Client: Which surface of the target does this minibinder cover?

Consultant: A helical, arginine-rich face of a DUF1311 domain-containing protein. Every structure, gain, loss and tie discussed here is computed rather than measured.

Client: Here is the target: MPVLASLLFGAALMQEKSNLSAAYDACLARARGITVEVRACTSQEHRRQDSRLNATYRELMRRLPESRRAGLRDAQRAWIAFREAECDYRGEQQGGGTLQAVIIDSCWLSFTAERADQLQHALEFEREYGD

And the 71-residue starting binder: MKFTEDQLEDFFYAFHDELAKGKKDGDLFASIDEDDLKEFAEEAGGDIEELKKEFKEFFKNNKDRFSFLLN

The two are predicted to dock like this:
């Protein structure tokens, strides 16, 4: 029991420290700052976070009463447009090249993971207090 | 139609990045996991083929509303 309990607590602490996966951290460590490898790591993690976002958005829509679904749709539309504009803006500060691409990749990943977290929180609220 | 416009709009936002990639690559649905397509279609009361057909028509008829999201 104590060994299993320790492993479970350790896993929970690792998950709580980041909205990005341990697989992403390991990938970056192996990349050792090599741009093409870092971009591959970021792309893999973005696919994971995008999948989580997609699933969470769909589940939240299933939970929301009809009267509140349009608001979530409008928010998601605005968020998609914001992510593109903000990440392009941040990337332009680098003036092109591989550093700009890395900045844009990281920006997309960060916003996508954060949005998935925001919708996950909203879904947890609906499961506890909604209907 | 099997799907309402609200359901087709929800599909668009739930898979926006995949649809944008598919449009760029010339195969609109290719980047969406087939299990996810099936799940979405069946939850709304249809099948994958009905979803693809109706979404293509919906998207074509609503390009003004969605053009900035896919470009």

How do they meet?

Consultant: Binder helix 1 lies across target N54, Y57, R58 and R73. Helix 2 offers acids to target R58 and R62, and helix 4 rests near target I80. Each variant is built on and compared with the best design so far, the baseline.

Client: Can I order Y13L, F15Y and D17N together without worrying about losing binding?

Consultant: Yes, predicted binding improves, making this the baseline. L13 keeps the tyrosine's contacts, and Y15 adds a hydrogen bond to target R58. N17 gives up a salt bridge to target R83 but replaces repulsion from target D50 with a hydrogen bond. No swap can take sole credit.

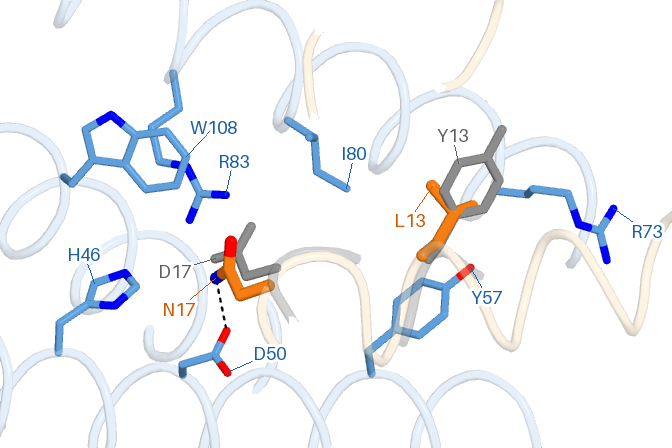
Y13L and D17N, with old side chains gray, new ones orange and target residues, including D50, Y57 and R83, blue. Here and below, any dashes link polar atoms that lie close in one sampled model; a bond that most other predictions lack is treated as absent in the text.

Client: In which direction do F40L, K60F and F68L push binding?

Consultant: Nowhere much in the prediction, so the baseline stays. L40 still leans on target R58, and position 60 makes no lasting contact either way. L68 largely loses the packing against target I80 and A81, without evident net cost.

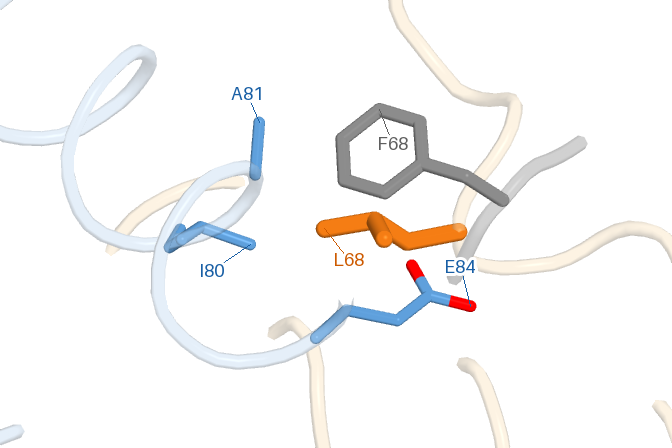
F68L beside target I80, A81 and E84.

Client: Is the D10E, Y15E, E39Q variant an upgrade or a downgrade?

Consultant: A large predicted downgrade, with no reliable placement on the target. D10 had bonded to target Y57 and R73, Y15 to target R58, and E39 to target R58 and R62. Disturbing all three probably removes too much support.

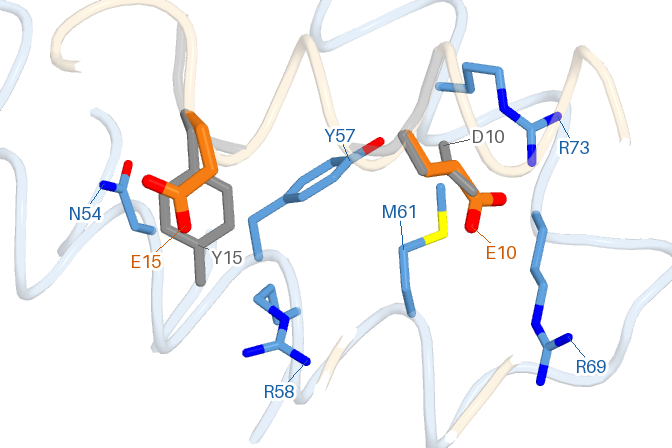
D10E and Y15E, overlaid on the baseline pose near target Y57, R58 and R73.

Client: Is D10P with Y15I a stronger or weaker binder than the baseline?

Consultant: Weaker, as modelled, and its docking is uncertain. Proline cannot keep the salt bridge to target R73 and may distort helix 1, while isoleucine lacks tyrosine's hydroxyl.

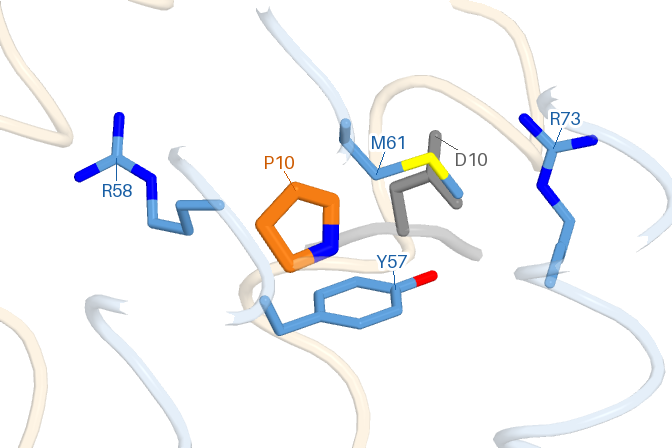
D10P, overlaid on the baseline pose near target Y57 and R73.

Client: Can I order L13F with Y15F and expect to keep binding?

Consultant: No, predicted binding drops sharply, leaving no trustworthy pose. A ring at 13 may fit less well among target Y57, R73 and R77, and F15 presumably forfeits the hydrogen bond to target R58.

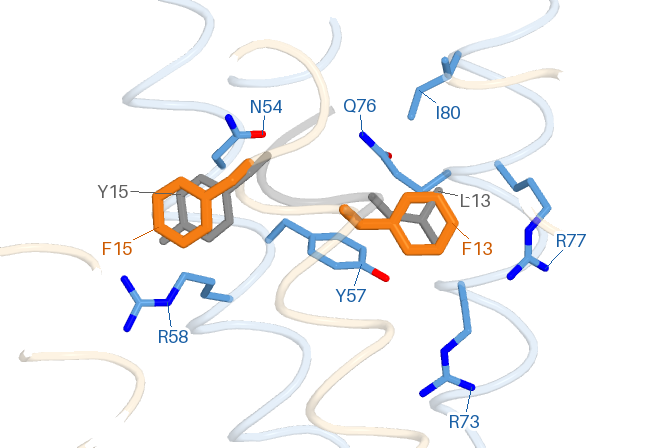
L13F and Y15F among target N54, Y57, R58 and R77.

Client: Which way do Y15F and F40L move binding?

Consultant: Downward, by the prediction. Both residues still touch target R58, but F15 loses the hydrogen bond to it and the packing against target N54. Since F40L appeared in a neutral variant, the missing hydroxyl is the likelier cause.

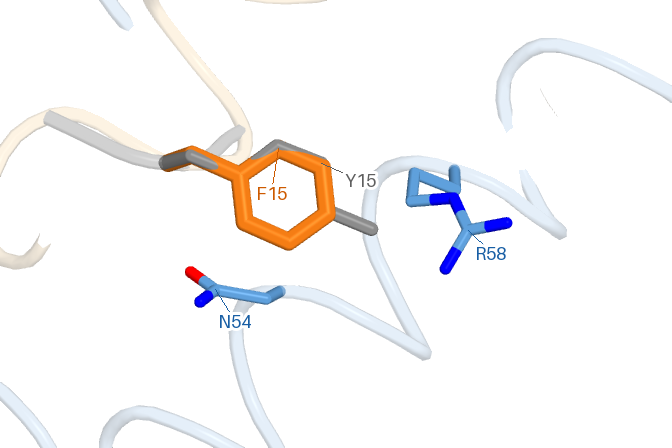
Y15F beside target N54 and R58.

Client: Is L69W alone an upgrade or a downgrade?

Consultant: A computed downgrade. Leucine rests against target I80, whereas tryptophan only grazes target E84, and binder E43 loses its salt bridge to target R58. The bulky ring apparently cannot take leucine's place.

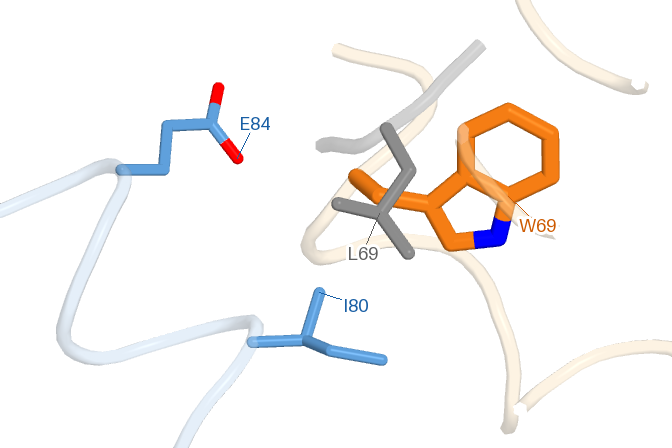
L69W near target I80 and E84.

Client: Does A14G make a stronger or weaker binder?

Consultant: Much weaker in the prediction, with no dependable pose. Alanine nestles against target Y57 and R58. Glycine removes its methyl group and favors helices less, so both packing and helix stability may suffer.

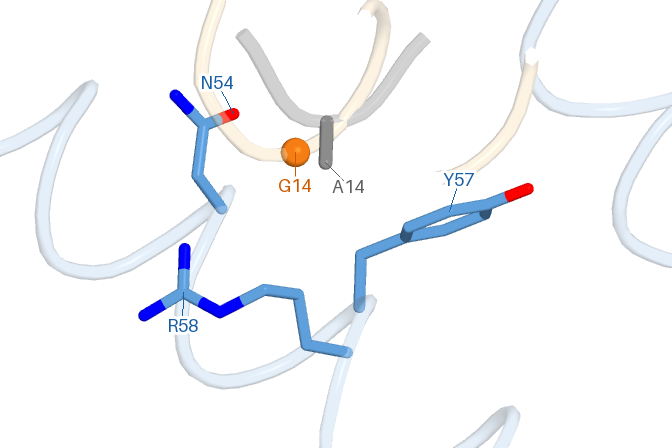
A14G beside target N54, Y57 and R58.

Client: Can I order D6Q with E18N without sacrificing binding?

Consultant: No, binding is expected to fall. N18 keeps the hydrogen bond to target N54, but Q6 loses the salt bridge to target R73, and binder D10 stops bonding to target Y57. Those losses seem to outweigh any eased repulsion from target E66 and D50.

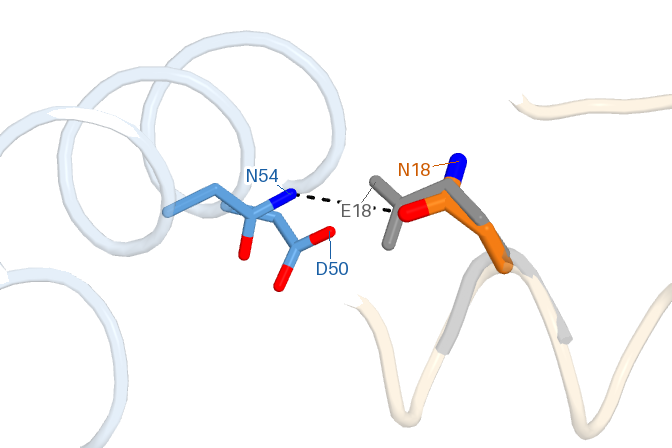
E18N near target D50 and N54.

Client: In which direction does E9D push binding?

Consultant: Strongly upward in the prediction, and it joins the baseline. The shorter acid keeps the salt bridge to target R77 while shedding contact with target R73. Binder L13 now reaches target Q76, and F68 trades target A81 for W108, though L69 leaves target I80. The binder may be settling into a better seat.

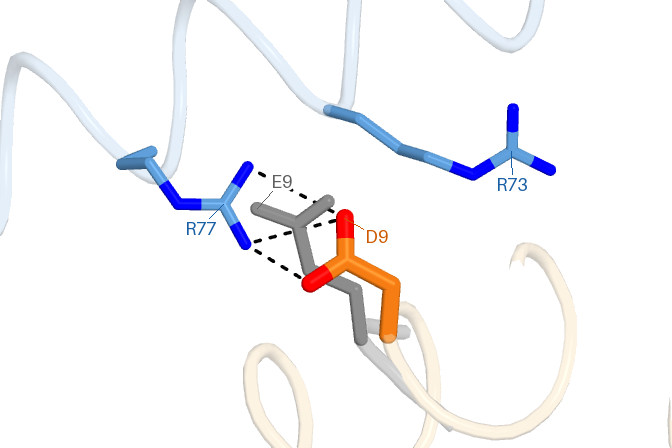
E9D beside target R73 and R77.

Client: Is H16V with E39Q an upgrade or a downgrade?

Consultant: A steep modelled downgrade, with the binder's position unresolved. H16 had covered target I80 and hydrogen-bonded to target R83, a bond valine's side chain cannot make. Q39 also lacks the charge that paired with target R58 and R62.

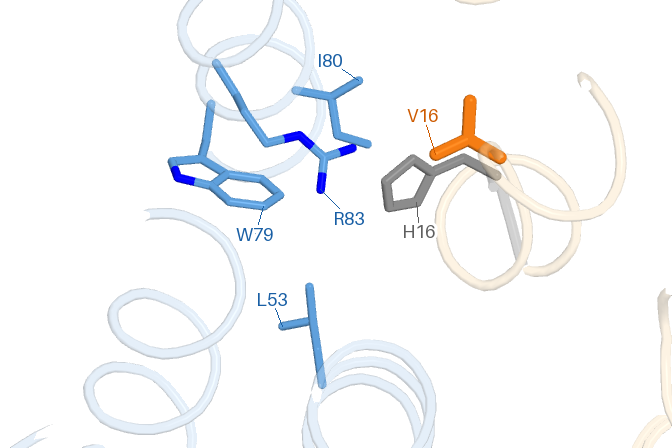
H16V among target L53, W79, I80 and R83.

Client: Is the L13M, E39R, E43A variant stronger or weaker?

Consultant: Predicted to be far weaker, with no convincing complex. Both acids facing target R58 and R62 disappear, and one becomes a positive charge that probably repels them. Methionine's own effect cannot be separated out.

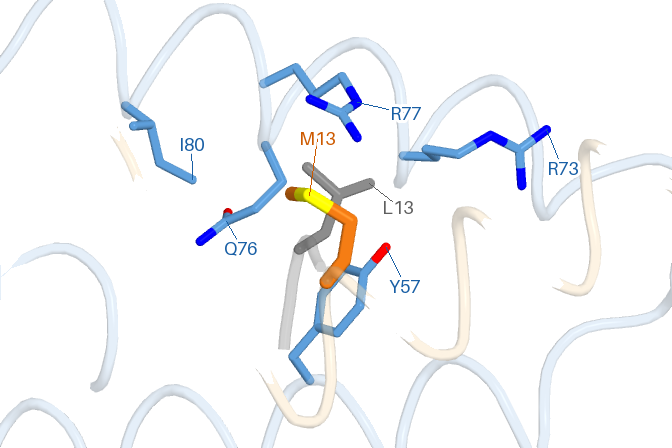
L13M among target Y57, R73, Q76 and R77.

Client: Can I order A14G, Y15A and E39Q without losing binding?

Consultant: No, computed binding falls heavily and the docking is unreliable. A14G was already damaging alone, and all three swaps strip groups that contacted target R58.

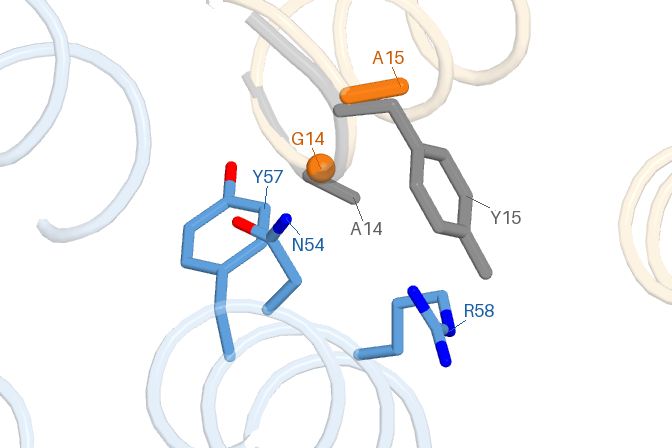
A14G and Y15A near target N54, Y57 and R58.

Client: Where do L13F and E18Q send binding?

Consultant: Downward, as predicted. Q18 still bonds to target N54, and F13 adds contact with target I80. However, binder A14, Y15 and N17 lose contacts with target Y57, N54 and R83, respectively. The larger ring may nudge helix 1 out of place.

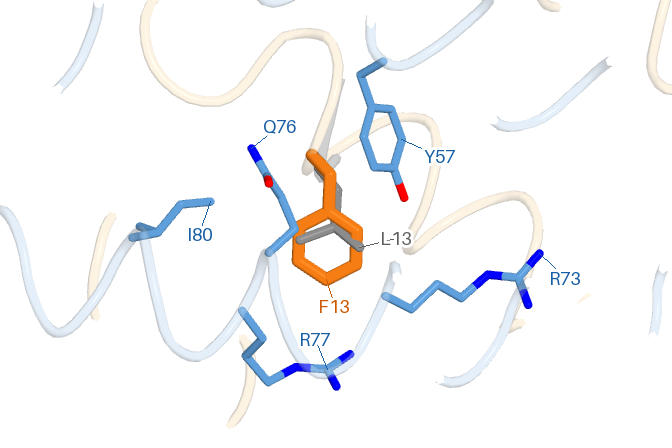
L13F among target Y57, R73, R77 and I80.

Client: Is the D9S, F68L, N71Q variant an upgrade or a downgrade?

Consultant: A major predicted downgrade, without a credible pose. Serine cannot form the salt bridge to target R77, and leucine may not span target I80 and W108 as F68 did. N71 had only brushed target E84.

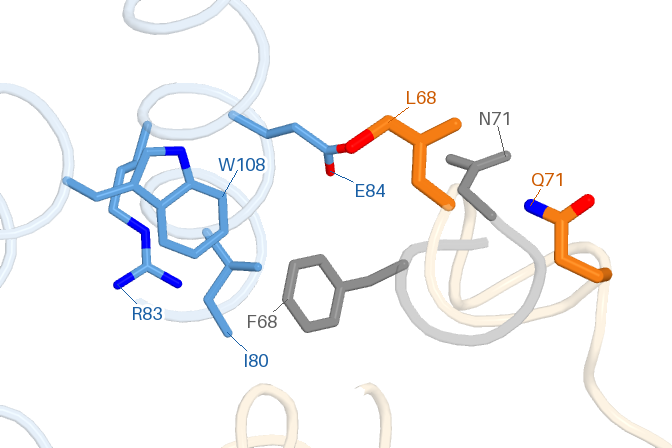
F68L and N71Q near target I80, E84 and W108.

Client: Is D36N with K60E stronger or weaker than the baseline?

Consultant: Stronger in the prediction, so both swaps carry forward. The contacts do not explain why: position 36 only skims target R58 before and after, and position 60 has no stable partner on the target.

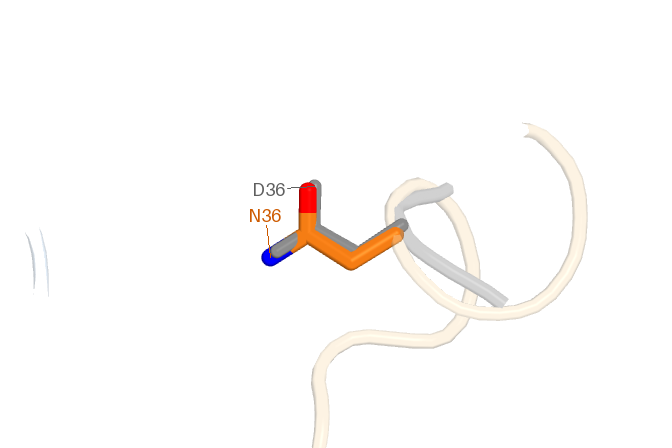
D36N, with no target residue close enough to be drawn.

Client: Can I order D6Q, L13A and E39Q and count on keeping binding?

Consultant: No, expected binding plunges, and no pose is well supported. The glutamines remove charges that paired with target R73, R58 and R62, while alanine probably leaves leucine's space underfilled.

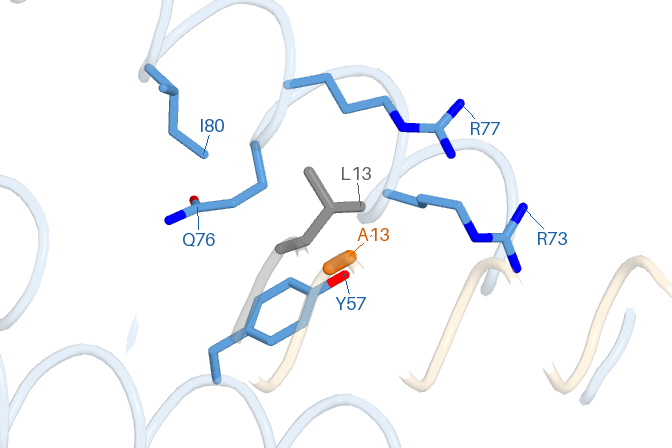
L13A among target Y57, R73, Q76 and R77.

Client: In which direction do E39A, E43Y and F68D push binding?

Consultant: Far downward, as computed, with no clear docking. Helix 2 loses the acids serving target R58 and R62, and a charge replaces the ring against target I80 and W108. Either change could be costly.

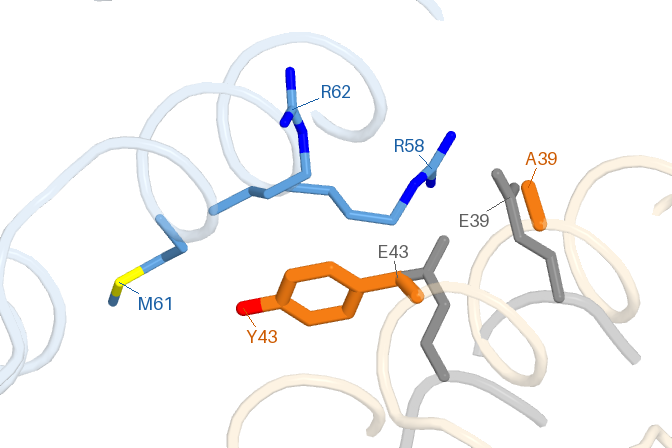
E43Y and E39A near target R58, M61 and R62.

Client: Which design comes out best overall?

Consultant: The one carrying E9D, Y13L, F15Y, D17N, D36N and K60E. It is predicted to bind far better than the start, with a confidently modelled interface.

Its sequence is: MKFTEDQLDDFFLAYHNELAKGKKDGDLFASIDEDNLKEFAEEAGGDIEELKKEFKEFFENNKDRFSFLLN

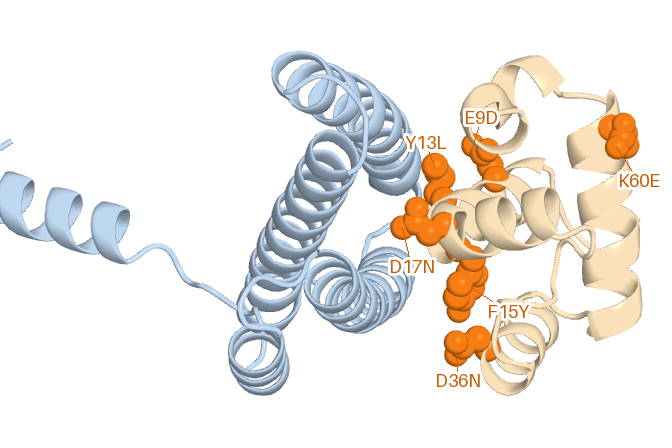
The whole final complex, target pale blue and binder pale orange, with side chains that differ from the start as orange spheres.

Client: So what does this target want from a binder?

Consultant: The predictions favor a closely fitted helix 1: leucine at 13, alanine at 14 against target Y57, tyrosine at 15 bonding to target R58, histidine at 16 by target I80 and R83, and neutral asparagine at 17 beside target D50. On helix 4, F68 covers target I80 and W108.

They also favor acids facing the target's arginines: D6 and D10 for R73, a short aspartate at 9 for R77, and E39 and E43 for R58 and R62.

They disfavor glycine at 14, tryptophan at 69, phenylalanine at 13, losing the hydroxyl at 15, and stripping those acids. Only E9D, A14G and L69W appear alone, so the other preferences are inferred from combined swaps and contacts.